How does an antibody grip a helical surface covered in charged and polar side chains? Water already serves such groups well, so a binder must repay each one it buries and make use of whatever nonpolar surface lies between them. Our target, a coiled coil domain-containing protein from Gammaproteobacteria, poses this problem to an antibody Fv. Nothing here has been tested at the bench: the structures and all effects on binding are a model's predictions.

The target sequence is MSKSRDQMVAAIKAQLDETNEMLDDLEKKASKASSDAQAKYEEQIAKLQKQSEEVQTKLTEMAKAGEESWRELLAEAEKMRDAFIHSINYFRSQL

The starting design is VH: EVQLQESGPGLVQPSQSLSITCTVSGFPLTFYQIHWVRQSPGKGLEWLGVITPTGLEYYNAAFISRLSISKDNSKSQVFFKMNSLQTNDTAIYFCVRTKGRGSKDTYWGQGTLVTVSA VL: DVLMTQTPLSLPVSLGDQASISCRSSQTLLEQLLIHDLEWYLQKPGQSPKLLIYKISNRASGVPDRFSGSGSGTDFTLKISRVEAADLGVYYCFQRLWDTSTFGGGTKLEIK

Predicted complex (target, then binder):
Amino acid sequence: MSKSRDQMVAAIKAQLDETNEMLDDLEKKASKASSDAQAKYEEQIAKLQKQSEEVQTKLTEMAKAGEESWRELLAEAEKMRDAFIHSINYFRSQL
Amino acid sequence: EVQLQESGPGLVQPSQSLSITCTVSGFPLTFYQIHWVRQSPGKGLEWLGVITPTGLEYYNAAFISRLSISKDNSKSQVFFKMNSLQTNDTAIYFCVRTKGRGSKDTYWGQGTLVTVSA
Amino acid sequence: DVLMTQTPLSLPVSLGDQASISCRSSQTLLEQLLIHDLEWYLQKPGQSPKLLIYKISNRASGVPDRFSGSGSGTDFTLKISRVEAADLGVYYCFQRLWDTSTFGGGTKLEIK
Repeated sequence: MSKSRDQMVAAIKAQLDETNEMLDDLEKKASKASSDAQAKYEEQIAKLQKQSEEVQTKLTEMAKAGEESWRELLAEAEKMRDAFIHSINYFRSQL
Repeated sequence: EVQLQESGPGLVQPSQSLSITCTVSGFPLTFYQIHWVRQSPGKGLEWLGVITPTGLEYYNAAFISRLSISKDNSKSQVFFKMNSLQTNDTAIYFCVRTKGRGSKDTYWGQGTLVTVSA
Repeated sequence: DVLMTQTPLSLPVSLGDQASISCRSSQTLLEQLLIHDLEWYLQKPGQSPKLLIYKISNRASGVPDRFSGSGSGTDFTLKISRVEAADLGVYYCFQRLWDTSTFGGGTKLEIK
């Protein structure tokens, strides 16, 4: 059974929100790091922040799309979400 | 400890520009958003705009034509500039640190009163 | 064009009463799906606002459990189960979408 656009947007939004909680935790840890480590963490945090914004932008495009056009955006949104989740998990594993 | 301190002119004449500096300490501007909020007796709290960790700026539509926000990460300073003030722009102006999503770690400055009077 | 309508504007109570404050967003169904955050603040006289609730129902650090937030869609509620003198002041709801944010008009909680 296919889900409606609104259901798919809500599902991706929930995953984005959960992943952003992990990003918030990483930002807090990075702000407490030694000055030597902080520059490396800042670069990686900026990349993660950009990925989060890209998922949100695509999700907004999906939410605004008509019934026949939102499905073309879905695969791209899911790919961006997965990339963001993978990047977060990788950075967490390095701490 | 996290601190934010607004510094502004106090008194501004109508039609002139307002500049306020928010000086922060205890955190880097590259990790947190800084929002600008004002409070007036007639309107309560009004959200004015935000500058993000990466330098993106978003504004309340009612102010976008006359408001700009910028920052200098190395000086830990955020700059608020609003043009063409009128008497109804009299308010206490705050800078507020928060994350891009809702956060339990939201910090407000003490605010600075700006009076617009002829 | 998002508005946050907060009711009541003034809420007189006796100490120990339950208080309930409502906030309604004018956002479209589409914008509802994209809400980043719904927050509640308390401002006491002469102080900056203080965060009480974030993400609709999560209490900020140090906020007593007699404060609870709830809601979904366009309708949100803050409840105070037993009002204490320290709870008096002006309450604001605050909605954050992904790029814009809006305060409600405020509710003054005051003694009858």

Numbering runs sequentially along each chain, not by an antibody convention. Binder residues carry VH or VL, and all others belong to the target. The starting design is the current lead until a trial improves on it.

What does VL L30I do in CDR-L1? It is predicted to leave binding about the same. VL Leu30 rests against Ala63 and Lys64, while isoleucine keeps only Ala63. The lost contact apparently matters little, and the current lead stands.

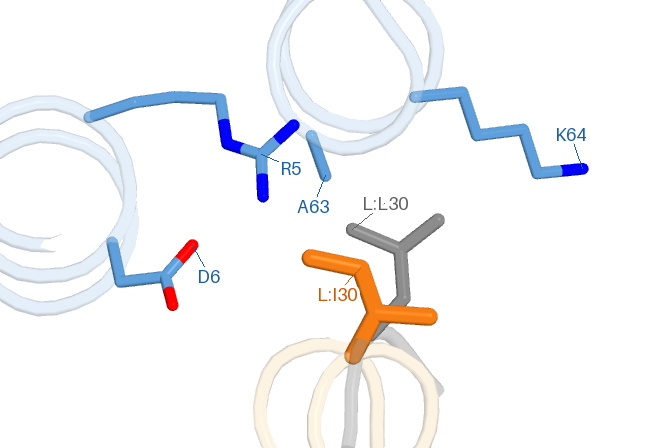
VL L30I beside Arg5, Asp6, Ala63 and Lys64, with the old side chain gray, the new one orange and target residues blue. Here and below, any dashes link polar atoms that lie close in one sampled model; a bond that most other predictions lack is treated as absent in the text.

What about VH T30S in CDR-H1 with VL K55T in CDR-L2? The pair is predicted to be harmless, but no help. Serine, like threonine, only grazes Glu42 and Gln49. VL Thr55 gives up the lysine's salt bridge to Glu21, and VL His36 leaves Gln56 as VH Phe31 gains Glu27. That bridge seems dispensable, though neither change is kept.

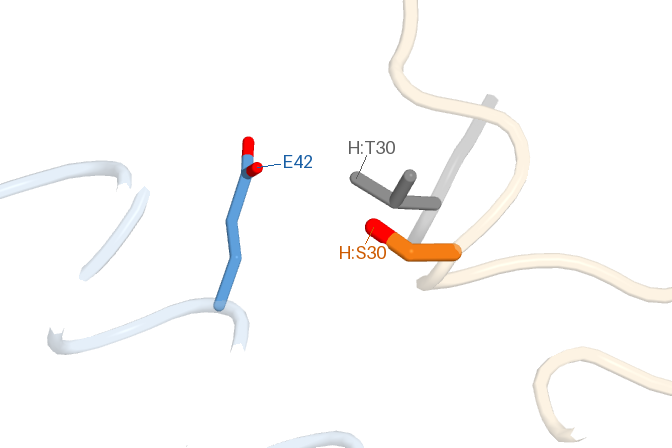
VH T30S beside Glu42.

How does VL H36D fare in CDR-L1? This change is predicted to strengthen binding greatly. Histidine merely lies against Gln56, whereas aspartate hydrogen-bonds to it and forms a salt bridge with Lys13. The short carboxylate seems to tie distant parts of the target sequence together. Elsewhere, VH Lys99 pairs with Asp24, VH Thr54 gains a backbone hydrogen bond with Glu53, and VL Leu30 reaches Val9. This design becomes the current lead.

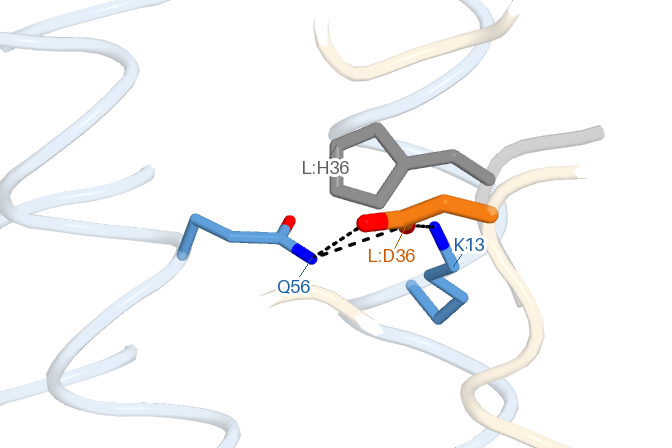
VL H36D beside Lys13 and Gln56.

Suppose we combine VH Y58E in CDR-H2 with VH R101I in CDR-H3? They are expected to hurt badly. VH Tyr58 had skimmed Thr57 and VH Arg101 had leaned on Asn20, but now the model cannot place the antibody reliably. Adding negative charge and removing positive charge may suit this acid-rich surface poorly, though we cannot apportion the blame.

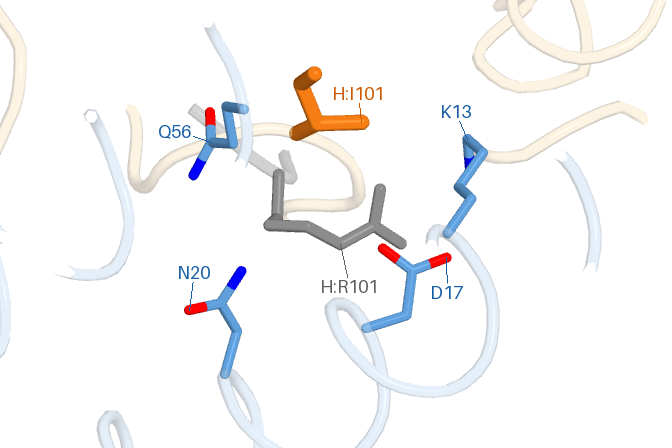
VH R101I with Lys13, Asp17, Asn20 and Gln56.

And VH T54N in CDR-H2 with VL I35D in CDR-L1? These are computed to be strongly unfavorable. VH Thr54 had nestled against Lys50 and Glu53, hydrogen-bonding to the latter, while VL Ile35 only brushed Lys13. No dependable complex emerges, so there are no new contacts to explain the result.

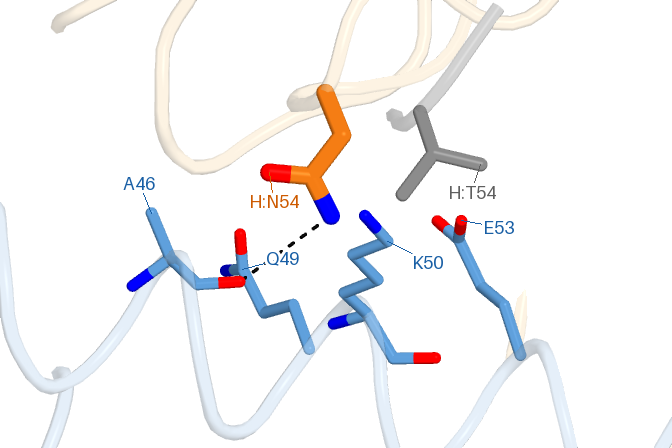
VH T54N with Ala46, Gln49, Lys50 and Glu53.

What happens with VH L56H in CDR-H2? It is predicted to weaken binding. Leucine lightly touches Glu53 and Thr57, and histidine only Glu53. The clearer losses lie elsewhere: the VH Thr54 backbone bond to Glu53, the VH Lys99 bridge to Asp24, and VL Leu34's contact with Ala63. Perhaps this peripheral residue influences how the whole antibody sits.

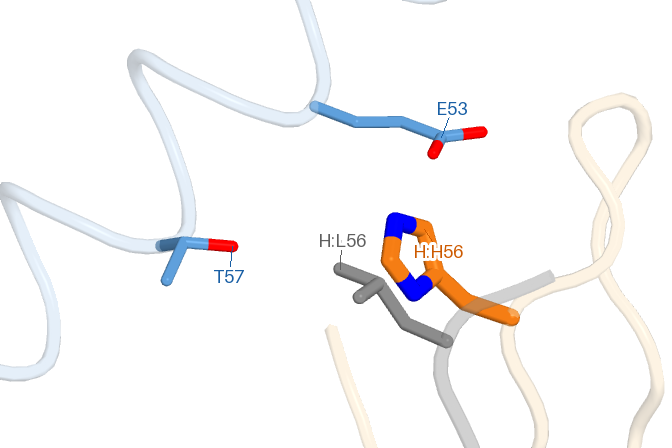
VH L56H beside Glu53 and Thr57.

What if VL L30I returns alongside VL L33I, also in CDR-L1? Together they are expected to help. VL Ile30 keeps the leucine's contacts with Asp6, Val9 and Ala63, while VL Ile33 extends from Asp6 to Val9 and Ala10. VL Leu34 lets go of Ala63. Better coverage of this nonpolar patch is a plausible cause, although VL L33I is never tested alone. Both changes enter the current lead.

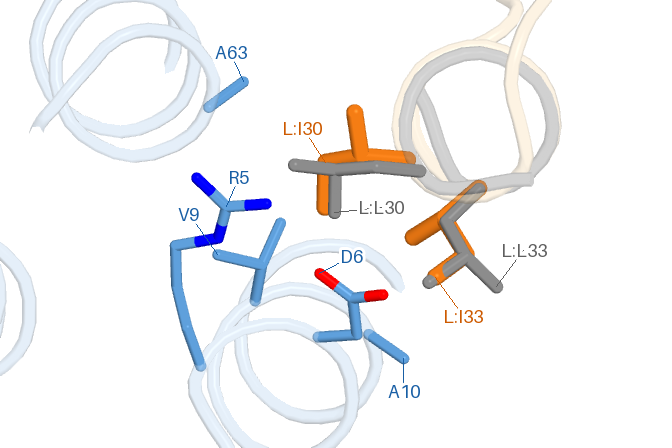
VL L30I and L33I among Arg5, Asp6, Val9, Ala10 and Ala63.

Where do VH R101H in CDR-H3 and VL L34T in CDR-L1 take us? Predicted binding hardly moves. Arginine's contact with Asp17 and bridge to Glu21 give way to histidine's contact with Asn20 and hydrogen bond to Asp24. Threonine only skims Val9, Lys13 and Leu59, which leucine had covered. VL Lys55 takes up Glu21 and VL Ile35 gains a backbone bond to Lys13, so gains may offset losses. Neither change is kept.

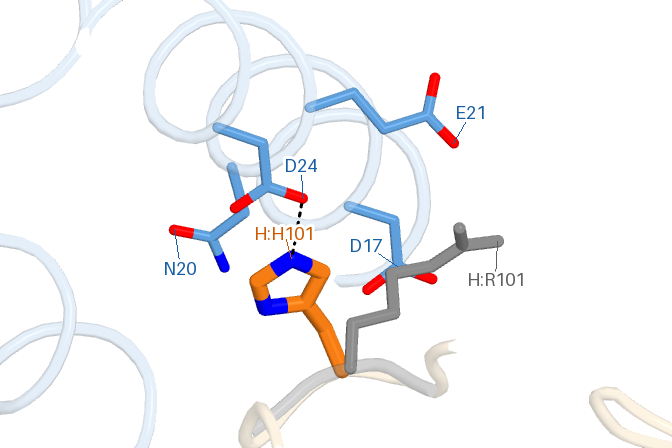
VH R101H with Asp17, Asn20, Glu21 and Asp24.

How about VH Y58L in CDR-H2 with VL L34P? This pair is computed to be roughly neutral. VH Leu58 loses the tyrosine's faint touch on Thr57, and VL Pro34 holds Val9 and Lys13 but not Leu59. VH Thr54 loses its backbone bond to Glu53, while VH Thr30 gains one to Gln49. The interface seems to rearrange without profit, and the current lead stays.

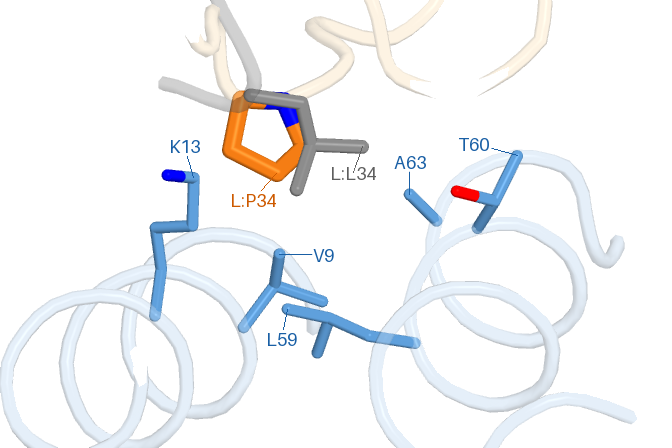
VL L34P with Val9, Lys13, Leu59, Thr60 and Ala63.

What follows from VH T54A in CDR-H2 with VH R101T in CDR-H3? The combination is predicted to be helpful. Alanine loses the hydroxyl's hydrogen bond to Glu53 but keeps the backbone bond and the fit against Lys50 and Glu53. VH Thr101 surrenders the Glu21 bridge and only just reaches Asp17. Meanwhile VH Tyr58 gains a hydrogen bond to Thr57. Smaller side chains may let the loops settle better, but neither change can claim the credit alone. Both are carried forward.

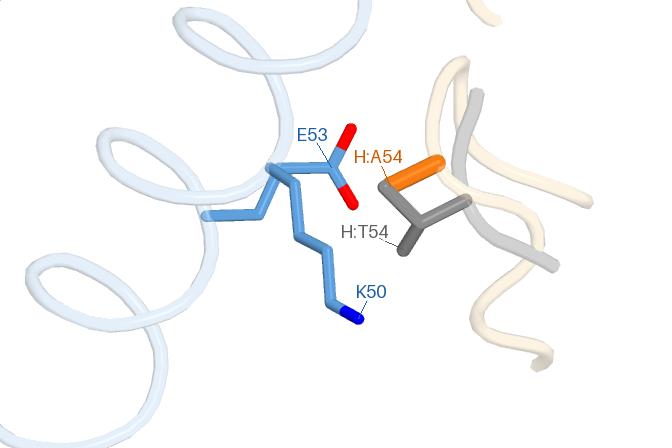
VH T54A beside Lys50 and Glu53.

Now what of VL D36T in CDR-L1 with VL W98L in CDR-L3? They are predicted to weaken binding sharply. Threonine cannot form the salt bridge to Lys13. Tryptophan had lain against Glu53 and Gln56 and hydrogen-bonded to Thr57, whereas leucine meets Gln56 and Thr60. VH Lys104 also comes near the like-charged Lys28. Losing polar anchors in both loops probably explains much of the damage.

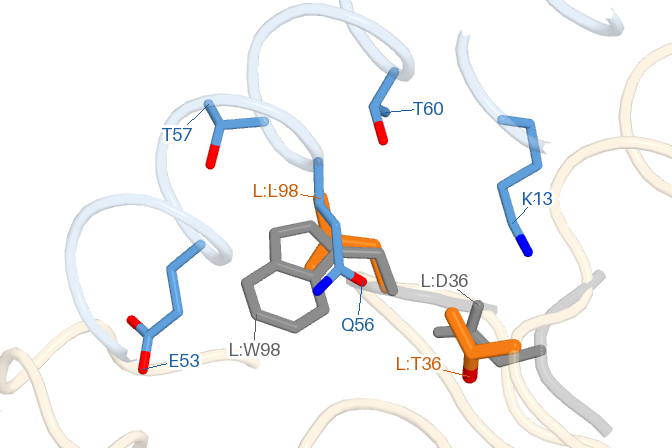
VL W98L and D36T with Lys13, Glu53, Gln56, Thr57 and Thr60.

What does VL W98L do by itself? It is predicted to be harmful, though less so than the pair. Leucine finds Lys13, Gln56, Leu59 and Thr60, with a backbone bond to Gln56. Yet the Glu53 contact goes, as do the bonds to Thr57 from both VL Trp98 and VH Tyr58. The indole's breadth and NH donor appear to be worth more than the new contacts. The milder loss also supports a role for VL Asp36.

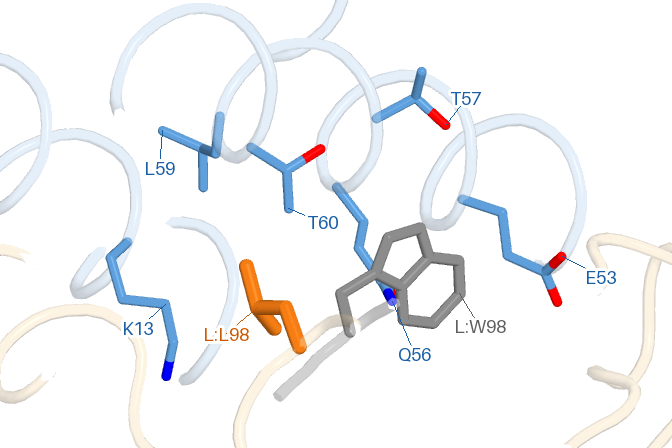
VL W98L with Lys13, Glu53, Gln56, Thr57, Leu59 and Thr60.

And if VH F31Y in CDR-H1 accompanies VL W98L? The outcome is computed to be highly unfavorable. Tyrosine keeps phenylalanine's contacts with Glu27, Glu42 and Ile45, and VL Leu98 again forfeits the Thr57 bond. VL Leu34 slips off Val9 and Lys13, and VH Lys104 approaches Lys28, which may add to the cost.

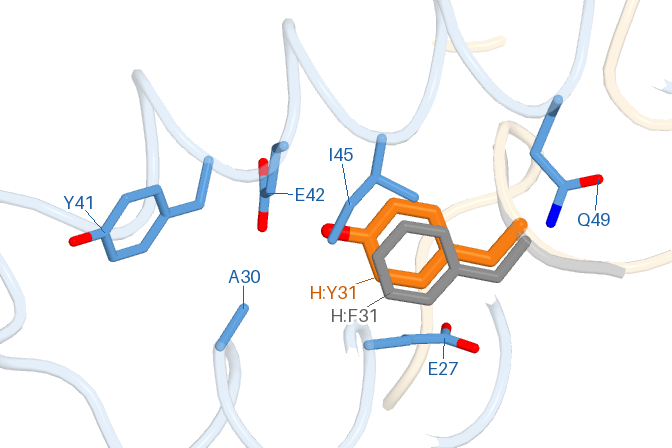
VH F31Y with Glu27, Ala30, Tyr41, Glu42, Ile45 and Gln49.

What, then, does VH F31Y do alone? It is expected neither to help nor to hurt. The ring stays on Glu27 and Ile45 while losing Glu42, so the hydroxyl seems tolerated but unrewarded. Its own contacts do not explain why it deepens the loss with VL W98L. The current lead keeps phenylalanine.

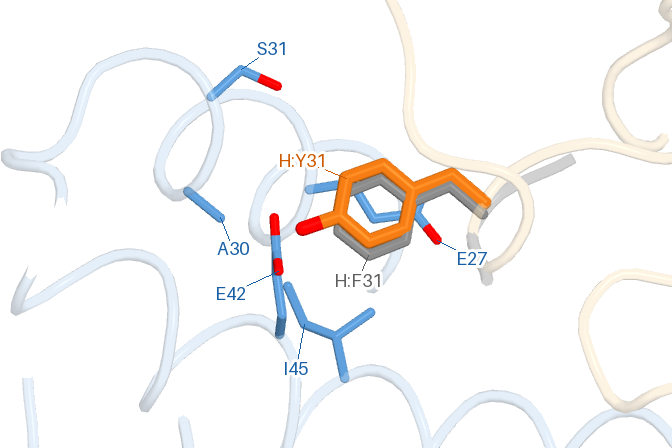
VH F31Y with Glu27, Ala30, Ser31, Glu42 and Ile45.

How do VH A54V in CDR-H2 and VL L34Q in CDR-L1 fare? They are expected to hurt considerably. Valine preserves alanine's contacts, but glutamine makes no lasting contact where leucine covered Val9, Lys13 and Leu59. VL Ile30 also leaves Val9 and Ala63, and the VH Tyr58 bond disappears. A long polar side chain may suit this patch worse than compact threonine or proline, though valine could share the blame.

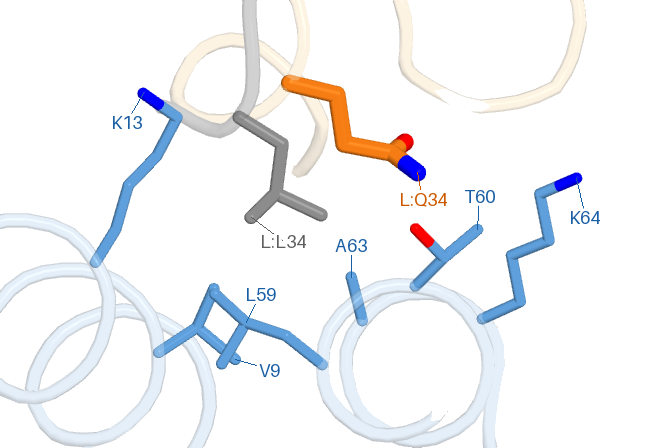
VL L34Q with Val9, Lys13, Leu59, Thr60, Ala63 and Lys64.

What happens when VH G102R in CDR-H3 joins VL W98L? Binding is predicted to weaken, much as with VL W98L alone. Glycine had no stable contact, while arginine bridges to Asp24 but sits near Lys28, so attraction and repulsion may cancel. VL Leu98 again trades the Thr57 bond for contacts around Gln56.

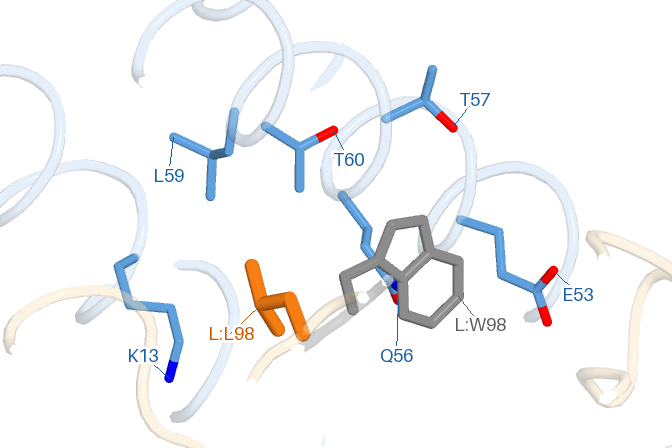
VL W98L among Lys13, Glu53, Gln56, Thr57, Leu59 and Thr60.

What about VH F31A in CDR-H1 with VL D99N in CDR-L3? This trial is predicted to be very harmful. Alanine only grazes Glu27 and Gln49, abandoning the ring's hold on Glu42 and Ile45. Asparagine loses aspartate's salt bridge to Lys64 and most of its contact with Thr60. The hydrogen bonds to Thr57 vanish too, and new contacts from VH Thr101 to Asp17 evidently cannot compensate. Either change could be the larger cause.

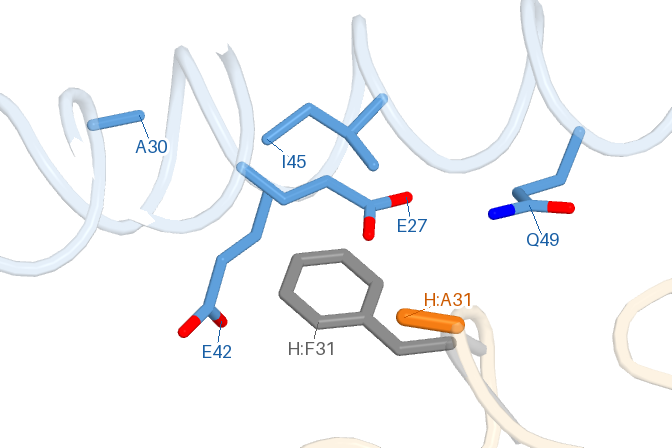
VH F31A with Glu27, Ala30, Glu42, Ile45 and Gln49.

The best design therefore carries VH T54A and R101T with VL L30I, L33I and H36D. Its modelled interface is confident, and it is predicted to bind far better than the start.

Its sequence is VH: EVQLQESGPGLVQPSQSLSITCTVSGFPLTFYQIHWVRQSPGKGLEWLGVITPAGLEYYNAAFISRLSISKDNSKSQVFFKMNSLQTNDTAIYFCVRTKGTGSKDTYWGQGTLVTVSA VL: DVLMTQTPLSLPVSLGDQASISCRSSQTLIEQILIDDLEWYLQKPGQSPKLLIYKISNRASGVPDRFSGSGSGTDFTLKISRVEAADLGVYYCFQRLWDTSTFGGGTKLEIK

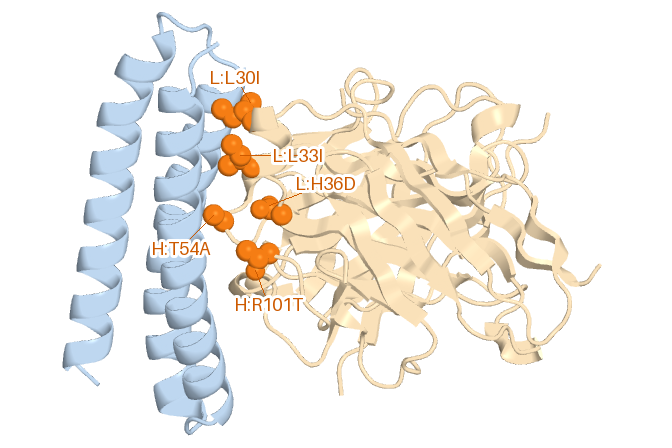
The whole final complex, with the target pale blue, the binder pale orange and the side chains that differ from the start as orange spheres.

So what does this target want? The predictions most clearly favor aspartate at VL 36, facing Lys13, and tryptophan at VL 98, spanning Glu53 and Gln56 and bonding to Thr57. Mostly on evidence from paired changes, they also favor aliphatic side chains at VL 30, 33 and 34 around Val9, an aromatic ring at VH 31 over Ile45, an acid at VL 99 for Lys64, and small residues at VH 54 and 101. VH Lys99, pairing with Asp24 and Glu27, and VH Tyr58, bonding to Thr57, complete the modelled grip.

The predictions argue against leucine at VL 98 and histidine at VH 56, and less certainly against glutamine at VL 34, extra acids at VH 58 or VL 35, and positive charge near Lys28. Salt bridges here are not equal: the one to Lys13 appears central, while those to Glu21 can be given up at little predicted cost.